How can a small protein hold on to a surface where greasy side chains sit among charged and polar ones? That is the problem posed by the LPS-assembly lipoprotein of Candidatus Puniceispirillum sp. Its site mixes leucines with arginines and glutamines, whose long carbon stems can be covered but whose tips need water or a hydrogen-bonding partner.

The target sequence is: MLASCSGVSIGALDSRVEADISSVAVIDTGGRAGQLYNRELRRALYVKGEASPAYDLTSTISVSSSSTLSVRGVTSTFKKMTMTAVFTLKKQDDGEVLLSDRVTADATLGTVSSLFGQDQSEAHARDRMAKLLAQRIVQQLQLYFLKNLDA

The starting design, an 85-residue minibinder, is: SESLSEKMLRALIIEHLKIKIKETKRRIKDVREELEEFDRRAEEEDLDPEDAREDRYERDEYVDEDANLLYQLSLYRKALREQEQ

Predicted starting complex, target first:
């Protein structure tokens, strides 16, 4: 008797989850932050190519920032940036909501004296946060599909 | 109550989660060893500015991977607790 005769294996679970992931269609989020996020999300979802879609993934992206002062009469300014994605996974055929959740990523920037240097630091932070959010959403989808195999 | 086929599927999902957790922990250890090597190089080697910048860029990729592995670990641990209840 061969071990592969069991019918279900860890490798088979991974393959089925990958197939489901490849069937997720990204519904584009508008705006500059949305464009970065959409690109990174597609890159994370479609490592082995996009299959015929069966699910829609919609998102709302927000970016915020705040300043933090340092201690005891010495002023030092740090900027904290936060990017949040609220997402929903739906079946294409009937619109059933399968999963809805929120993911957040943060970045802290030090003080920069030039507008050009500040703009570049913020752009880099947004790129990194978009990548982190995209990866975290894919991880949530992978877990969802694992828990809902042929249920 | 839970049928026999549902119990077998749940057991397989639990096994899968445990394997993923072990793999994730192993990868975190490897990533942190790489980060330690970058820190050693920055402290002990006299890198010129271009090499130091390239090292910092590469190091950032491991920092990001560590953050996402920790997130993945938290998700799988939560799911495992829920399945075993």
């Amino acid at each position: 008797m061969l071990a592969s005769c069991s019918g279900v294996s860890i490798g088979a679970l991974d393959s089925r989850v990958e197939a489901d992931i490849s069937s997720v269609a990204v519904i584009d989020t508008g705006g500059r932050a949305g464009q970065l996020y959409n690109r990174e999300l597609r890159r994370a979802l479609y490592v082995k190519g996009e299959a015929s879609p069966a699910y829609d993934l919609t998102s709302t992206i927000s970016v915020s920032s705040s300043s933090t002062l340092s201690v005891r009469g010495v002023t030092s300014t740090f900027k904290k940036m936060t990017m949040t994605a609220v997402f929903t996974l739906k079946k294409q055929d009937d619109g059933e909501v399968l999963l809805s959740d929120r993911v957040t990523a943060d970045a802290t920037l030090g003080t920069v004296s030039s507008l050009f240097g500040q703009d570049q630091s913020e752009a880099h932070a947004r790129d990194r946060m978009a990548k982190l959010l995209a990866q975290r959403i894919v991880q949530q989808l992978q877990l969802y599909f694992l828990k809902n195999l042929d249920a | 109550s839970e049928s026999l086929s549902e119990k077998m599927l749940r057991a397989l999902i639990i096994e899968h989660l445990k394997i993923k957790i072990k793999e994730t922990k192993r990868r975190i250890k490897d990533v942190r060893e790489e980060l330690e090597e970058f820190d050693r190089r920055a402290e002990e080697e006299d890198l010129d500015p271009e090499d130091a910048r390239e090292d910092r860029y590469e190091r950032d990729e491991y920092v990001d991977e560590d953050a996402n592995l920790l997130y993945q670990l938290s998700l799988y641990r939560k799911a495992l607790r829920e399945q075993e209840q």

Every structure and every effect on binding described here is a computed prediction, with no measurement behind it. The binder meets the target with two helices. All mutations are in the binder, and each variant is built on and compared with the best design so far, called the template.

## Glu15Phe/Asn68Met

Problem: Glu15 on the first helix rests against target Ile10, while Asn68 on the second hydrogen-bonds to target Gln135 and Arg136. What happens when both turn hydrophobic in Glu15Phe/Asn68Met?

Solution: Computed binding goes down. Phe15 reaches only the same isoleucine. Met68 lies against target Gln135 and makes a backbone hydrogen bond with Gln139, but the asparagine's bonds are gone, perhaps with too little new packing to pay for them.

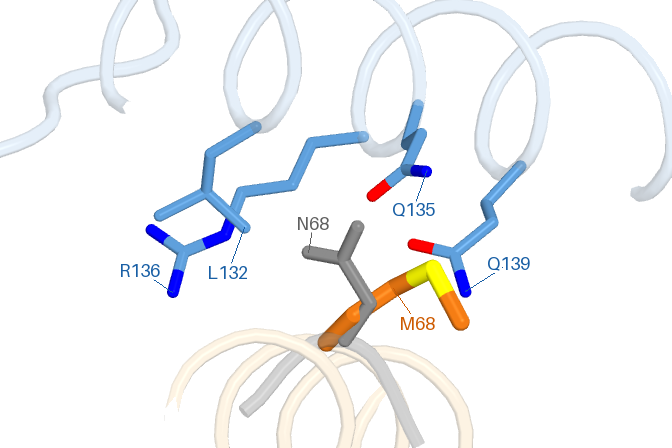
Asn68Met near target Leu132, Gln135, Arg136 and Gln139, with the old side chain gray, the new one orange and target residues blue. Dashes in these pictures mark polar contacts in a single prediction; the text goes by what most predictions agree on, which may be fewer bonds.

## Tyr71His/Gln83Phe

Problem: Tyr71 covers target Arg136 and Gln140 and hydrogen-bonds to the latter; Gln83 only grazes target Lys147. How does Tyr71His/Gln83Phe fare?

Solution: It underperforms in silico. Phe83 gains a contact with the lysine, but His71 keeps only the arginine, and binder Leu75 slips off target Gln139 and Gln140. Histidine may be too short to stand in for tyrosine here.

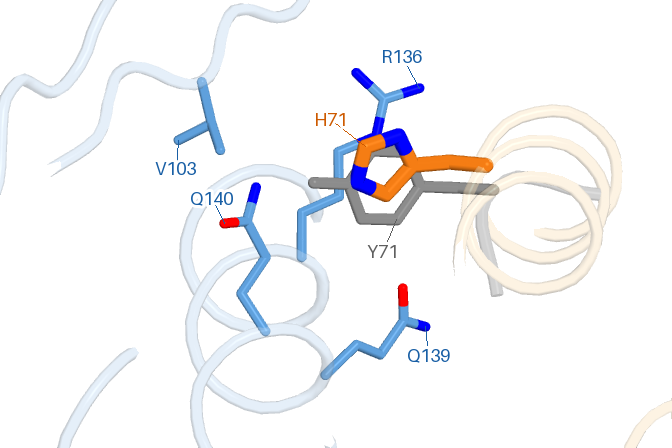
Tyr71His with target Arg136, Gln139 and Gln140.

## Leu12Ala/Glu15Ala

Problem: On the first helix, Leu12 touches target Val8 and Leu13, and Glu15 touches target Ile10. What does trimming both with Leu12Ala/Glu15Ala do?

Solution: The pair is predicted to boost binding and becomes the template. Ala12 retains target Val8 and Ala15 hardly reaches Ile10, while binder Leu9 now meets target Leu149 and Ala151. Small, helix-friendly residues may let the helix settle differently, though neither mutation can be credited alone.

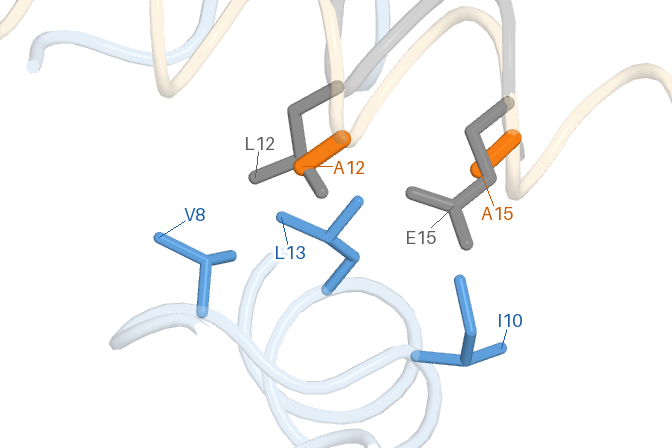
Leu12Ala and Glu15Ala with target Val8, Ile10 and Leu13.

## Tyr76Gln/Ala79Met

Problem: Tyr76 and Ala79, late in the second helix, share target Leu143. Where does shifting bulk between them with Tyr76Gln/Ala79Met lead?

Solution: The shift is predicted to be damaging. Met79 reaches target Leu143 and Lys147, but Gln76 scarcely touches the leucine, and binder Leu9 loses the target's C-terminal tail. Glutamine is probably a poorer cover for leucine than an aromatic ring.

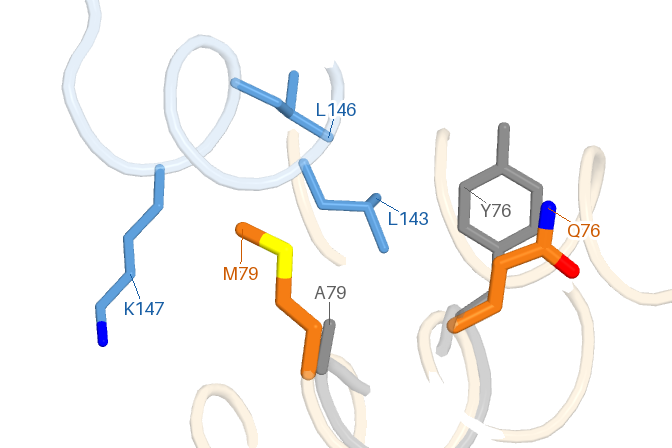
Tyr76Gln and Ala79Met with target Leu143, Leu146 and Lys147.

## Met8Leu/Asp64Trp

Problem: Met8 just brushes target Ser6. Asp64, on the second helix, forms a salt bridge with target Arg128 and touches Leu132. What comes of Met8Leu/Asp64Trp?

Solution: This variant is predicted to diminish binding. Leu8 has no stable partner, while Trp64 spreads over target Arg128, Met129 and Leu132. The wider contact apparently does not make up for the lost charge pair.

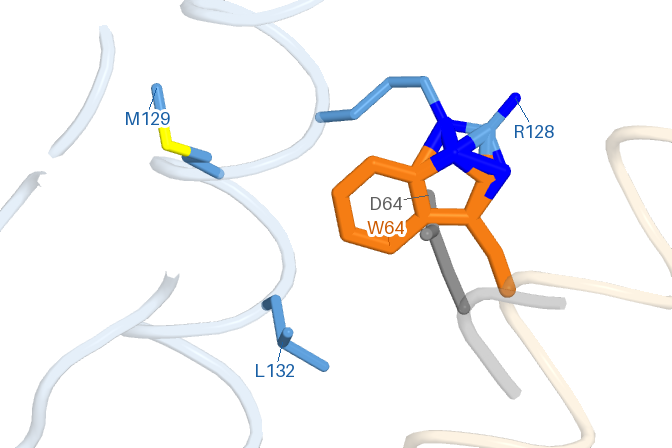
Asp64Trp with target Arg128, Met129 and Leu132.

## Tyr57Leu/Glu82Tyr

Problem: At opposite ends of the second helix, Tyr57 leans on target His124 and Glu82 pairs with target Lys147. How does the interface respond to Tyr57Leu/Glu82Tyr?

Solution: Computed binding drops sharply. Leu57 still touches the histidine, but Tyr82 finds no lasting contact. The missing salt bridge is a plausible cause, as is the loss of the ring at position 57.

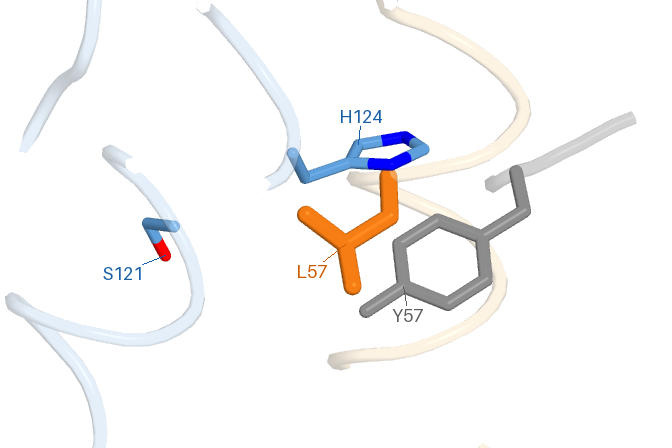
Tyr57Leu with target Ser121 and His124.

## Asn68Leu/Gln72Asn

Problem: In this template, Asn68 sits against target Leu132 and Gln135, and Gln72, a turn along, hydrogen-bonds to target Gln139. What is the effect of Asn68Leu/Gln72Asn?

Solution: The variant outperforms in silico, and both mutations are carried forward. Leu68 spans target Leu132, Gln135 and Arg136. Asn72 still touches Gln139, whose hydrogen bond passes to binder Tyr76. Binder Ala67 gains a backbone hydrogen bond with target Arg136, and binder Leu75 reaches target Leu143 as Ala79 withdraws from it. Leucine plausibly suits the carbon stems around position 68, though the shorter Asn72 may contribute too.

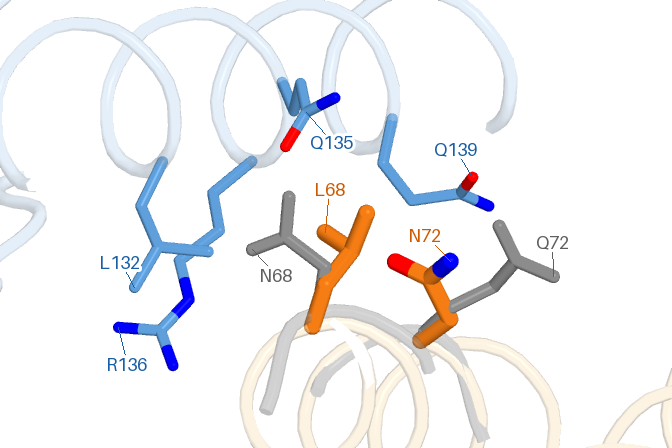
Asn68Leu and Gln72Asn with target Leu132, Gln135, Arg136 and Gln139.

## Ala15Val/Leu68Val

Problem: Ala15 is almost out of reach of target Ile10, and Leu68 contacts target Leu132, Gln135 and Arg136. Does valine suit these spots in Ala15Val/Leu68Val?

Solution: Predicted binding declines. Val15 does meet the isoleucine, but Val68 keeps only target Gln135, and the backbone bond from binder Ala67 disappears. Valine likely lacks the reach needed at 68, and it is less comfortable in helices.

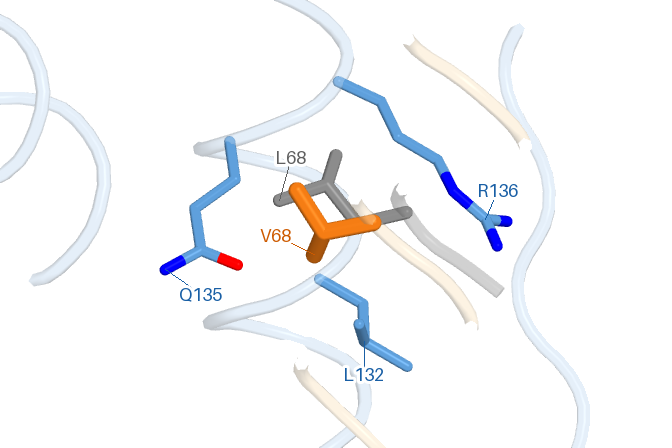
Leu68Val with target Leu132, Gln135 and Arg136.

## Tyr71Ala/Ala79Gly

Problem: Tyr71 lies across target Arg136 and Gln140, while Ala79 skims target Leu143 and Lys147. What follows from paring them back with Tyr71Ala/Ala79Gly?

Solution: Paring back is predicted to diminish binding. Like histidine before it, Ala71 holds target Arg136 but loses Gln140, suggesting that tyrosine's length and hydroxyl matter. Gly79 makes little contact and may loosen the helix; binder Tyr76 also leaves target Leu143.

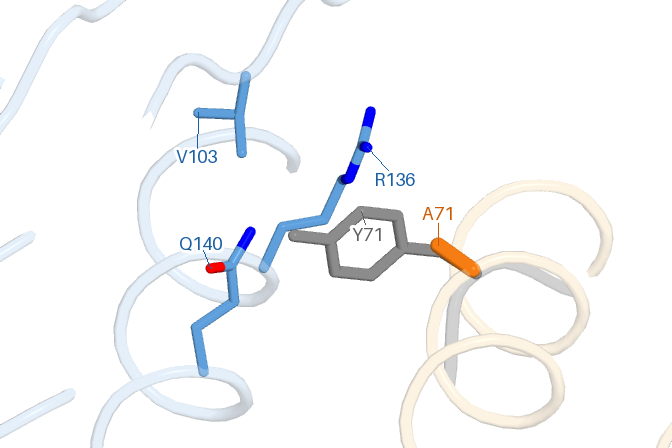
Tyr71Ala with target Val103, Arg136 and Gln140.

## Leu17Val/Leu75Val

Problem: Leu17 on the first helix meets target Leu146, and Leu75 on the second fits against target Gln139, Gln140 and Leu143. How much does one carbon apiece matter in Leu17Val/Leu75Val?

Solution: The change is predicted to be highly damaging. Val17 barely reaches its leucine, Val75 retains only target Leu143, and contacts with the target's tail fall away. Both positions seem to need leucine's reach, although their effects cannot be separated.

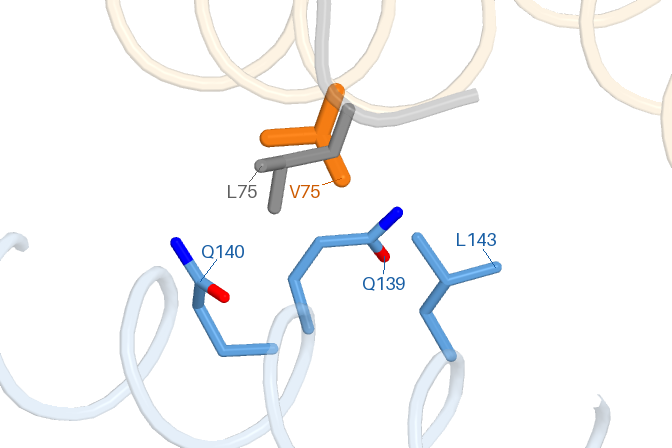
Leu75Val with target Gln139, Gln140 and Leu143.

## His16Phe/Leu75Tyr

Problem: His16 nestles among target Ile10, Leu13 and Leu146, while Leu75 contacts target Gln139, Gln140 and Leu143. What do the larger rings of His16Phe/Leu75Tyr bring?

Solution: The variant underperforms badly in silico. No reliable bound arrangement emerges, so there are no new contacts to interpret. Crowding is possible, but this pair alone cannot say at which position.

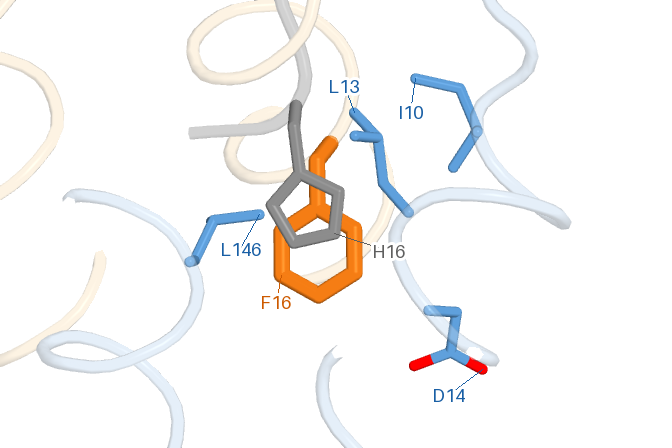
His16Phe with target Ile10, Leu13, Asp14 and Leu146.

## Asp60Gly/Asp64Pro

Problem: Asp60 and Asp64 both form salt bridges with target Arg128, and Asp60 also hydrogen-bonds to target His124. What happens with Asp60Gly/Asp64Pro?

Solution: Computed binding falls. Both bridges vanish, Gly60 has no steady partner, and binder Tyr57 loses target His124. Glycine and proline also tend to destabilize helices, so the cost may come from shape as well as charge.

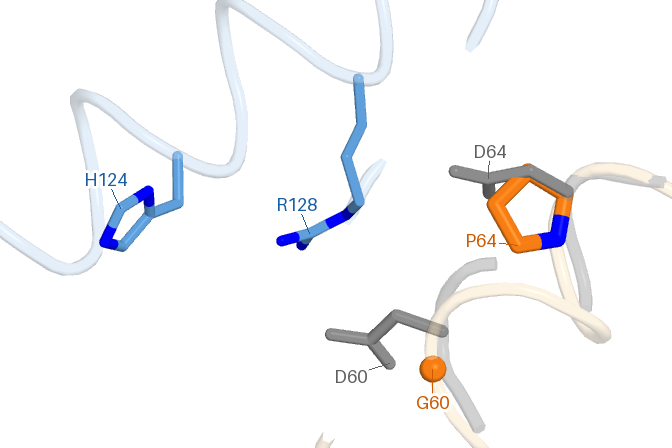
Asp60Gly and Asp64Pro with target His124 and Arg128.

## Glu6Tyr/His16Val

Problem: On the first helix, Glu6 touches the target's last residue, Ala151, and His16 contacts target Ile10, Leu13 and Leu146. Does Glu6Tyr/His16Val improve the fit?

Solution: It is predicted to be damaging. Tyr6 makes no consistent contact, Val16 loses target Leu13, and binder Leu9 lets go of target Leu149 and Ala151. Valine may be too small to fill the space at 16.

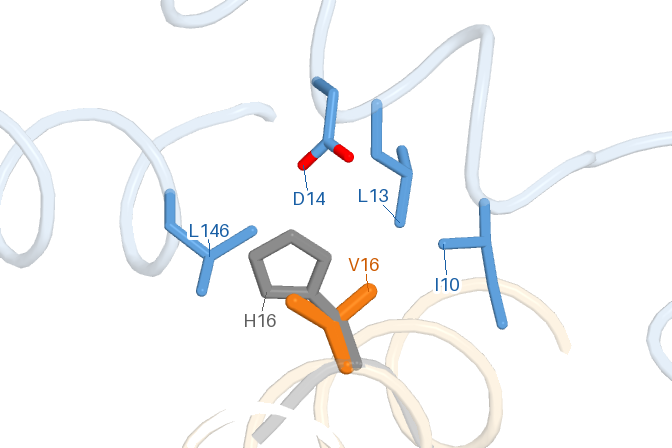
His16Val with target Ile10, Leu13, Asp14 and Leu146.

## Tyr57Ile/Asp64Ser

Problem: Tyr57 rests on target His124, and Asp64 pairs with target Arg128. How do smaller, neutral side chains do in Tyr57Ile/Asp64Ser?

Solution: They are predicted to diminish binding greatly. Ile57 keeps the histidine contact, but Ser64 hardly touches the arginine. Every replacement of Asp64 has removed its salt bridge, which suggests the charge matters. Both variants lacking Tyr57 fare especially poorly, so its ring may count too, for reasons the contacts do not reveal.

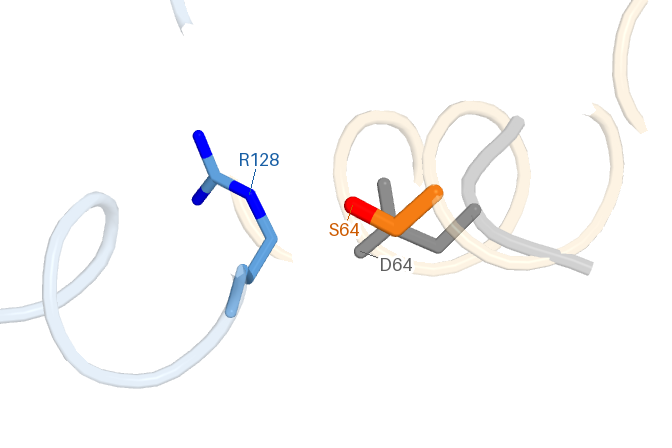
Asp64Ser with target Arg128.

## Ala15Asn/Leu75Tyr

Problem: Ala15 only grazes target Ile10, and Leu75 sits against target Gln139, Gln140 and Leu143. How does tyrosine at 75 behave with a different partner, in Ala15Asn/Leu75Tyr?

Solution: Computed binding goes far down, again without a trustworthy model of the complex. Tyr75 is common to both such cases, making its bulk the likelier culprit, though it is never tested alone.

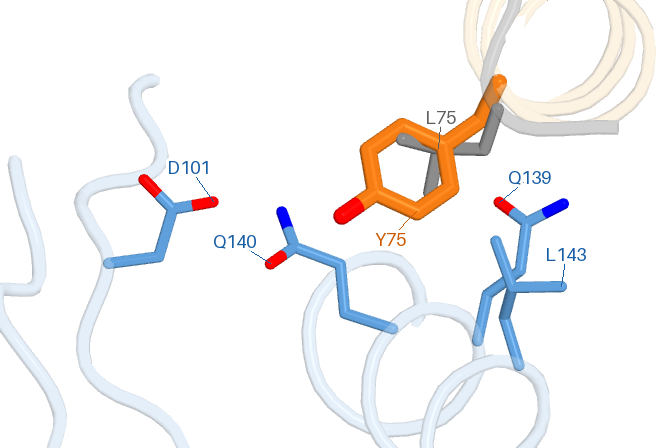
Leu75Tyr with target Gln139, Gln140 and Leu143.

## Leu68Tyr/Leu75Ile

Problem: Along the second helix, Leu68 covers target Leu132, Gln135 and Arg136, and Leu75 covers target Gln139, Gln140 and Leu143. Do the shapes in Leu68Tyr/Leu75Ile fit?

Solution: This pair underperforms by a wide margin in silico. Tyr68, despite its size, touches only target Gln135, and Ile75 loses Gln140. Shape appears to matter more than hydrophobic bulk at these positions.

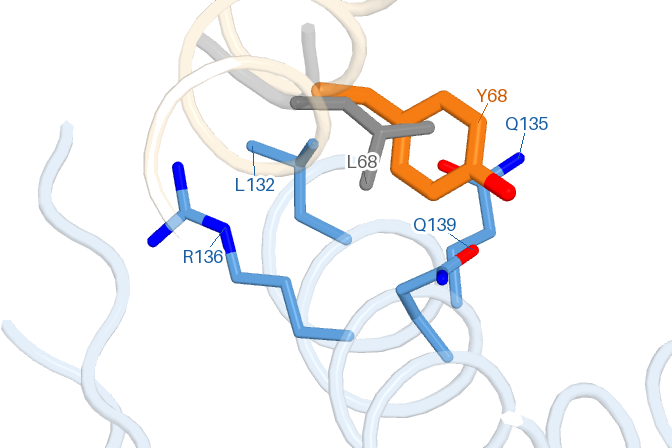
Leu68Tyr with target Leu132, Gln135, Arg136 and Gln139.

## Leu9Tyr/Tyr76Glu

Problem: Leu9 lies against the target's tail at Leu149, Asp150 and Ala151. Tyr76 touches target Leu143 and Gln139, hydrogen-bonding to the latter. What does Leu9Tyr/Tyr76Glu do?

Solution: Predicted binding falls steeply. Tyr9 abandons the tail for target Val8, and binder Glu6 loses the tail too. Glu76 keeps the hydrogen bond but puts a charge beside target Leu143. Either the lost tail contacts or that mismatch could be responsible.

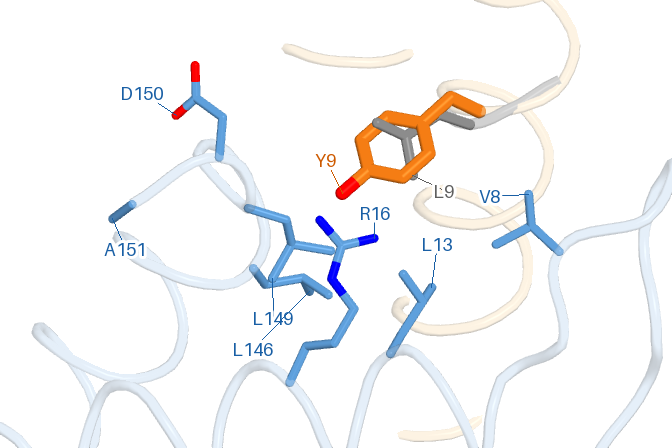
Leu9Tyr with target Val8, Leu149, Asp150 and Ala151.

## His16Tyr

Problem: In the template, His16 touches target Ile10, Leu13 and Leu146, with no hydrogen bond to nearby Asp14. What does His16Tyr do on its own?

Solution: The mutation is predicted to be advantageous and is kept. Tyr16 preserves those hydrophobic contacts and also reaches target Asp14, forming a hydrogen bond, while binder Leu9 gives up target Asp150. The ring probably fills the greasy patch while the hydroxyl satisfies its charged edge. The earlier phenylalanine came with Tyr75, so it cannot show whether the hydroxyl is essential.

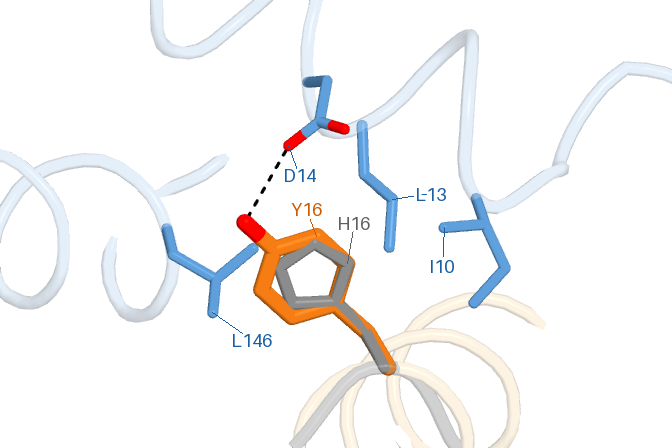
His16Tyr with target Ile10, Leu13, Asp14 and Leu146.

## The final design and what the target wants

The best design carries Leu12Ala/Glu15Ala/His16Tyr/Asn68Leu/Gln72Asn. It far outperforms the start in silico, and its interface is modelled with confidence.

Its sequence is: SESLSEKMLRAAIIAYLKIKIKETKRRIKDVREELEEFDRRAEEEDLDPEDAREDRYERDEYVDEDALLLYNLSLYRKALREQEQ

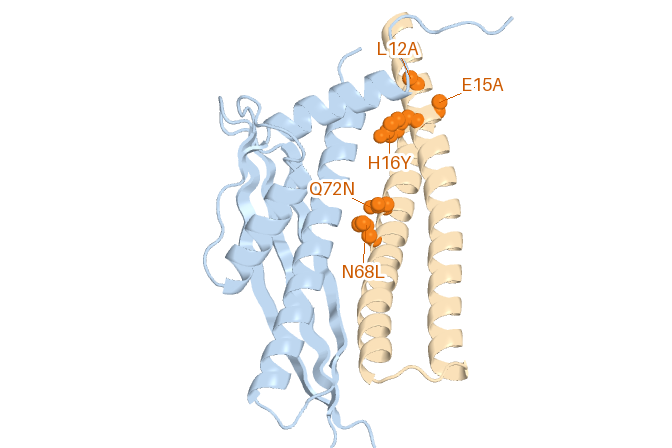
The final complex, with the target pale blue, the binder pale orange and side chains that differ from the start as orange spheres.

On the binder's first helix, the predictions favor tyrosine at 16, bridging the target's hydrophobic patch and Asp14. They also favor leucines at 9 and 17, against the target's tail and Leu146, with small alanines at 12 and 15.

On the second helix, they favor leucines at 68 and 75 along the target's glutamine-rich helix, Asn72 between them, and tyrosines at 71 and 76 that combine packing with hydrogen bonds to target Gln140 and Gln139. Toward the ends, they favor keeping Tyr57 against target His124, Asp60 and Asp64 opposite target Arg128, and Glu82 opposite target Lys147.

Most of this evidence comes from paired mutations, so individual credit remains uncertain. Still, the predictions argue against removing the salt bridges, putting glycine or proline in the second helix, or swapping the interface leucines for valine, isoleucine or tyrosine, with tyrosine at 75 the clearest warning.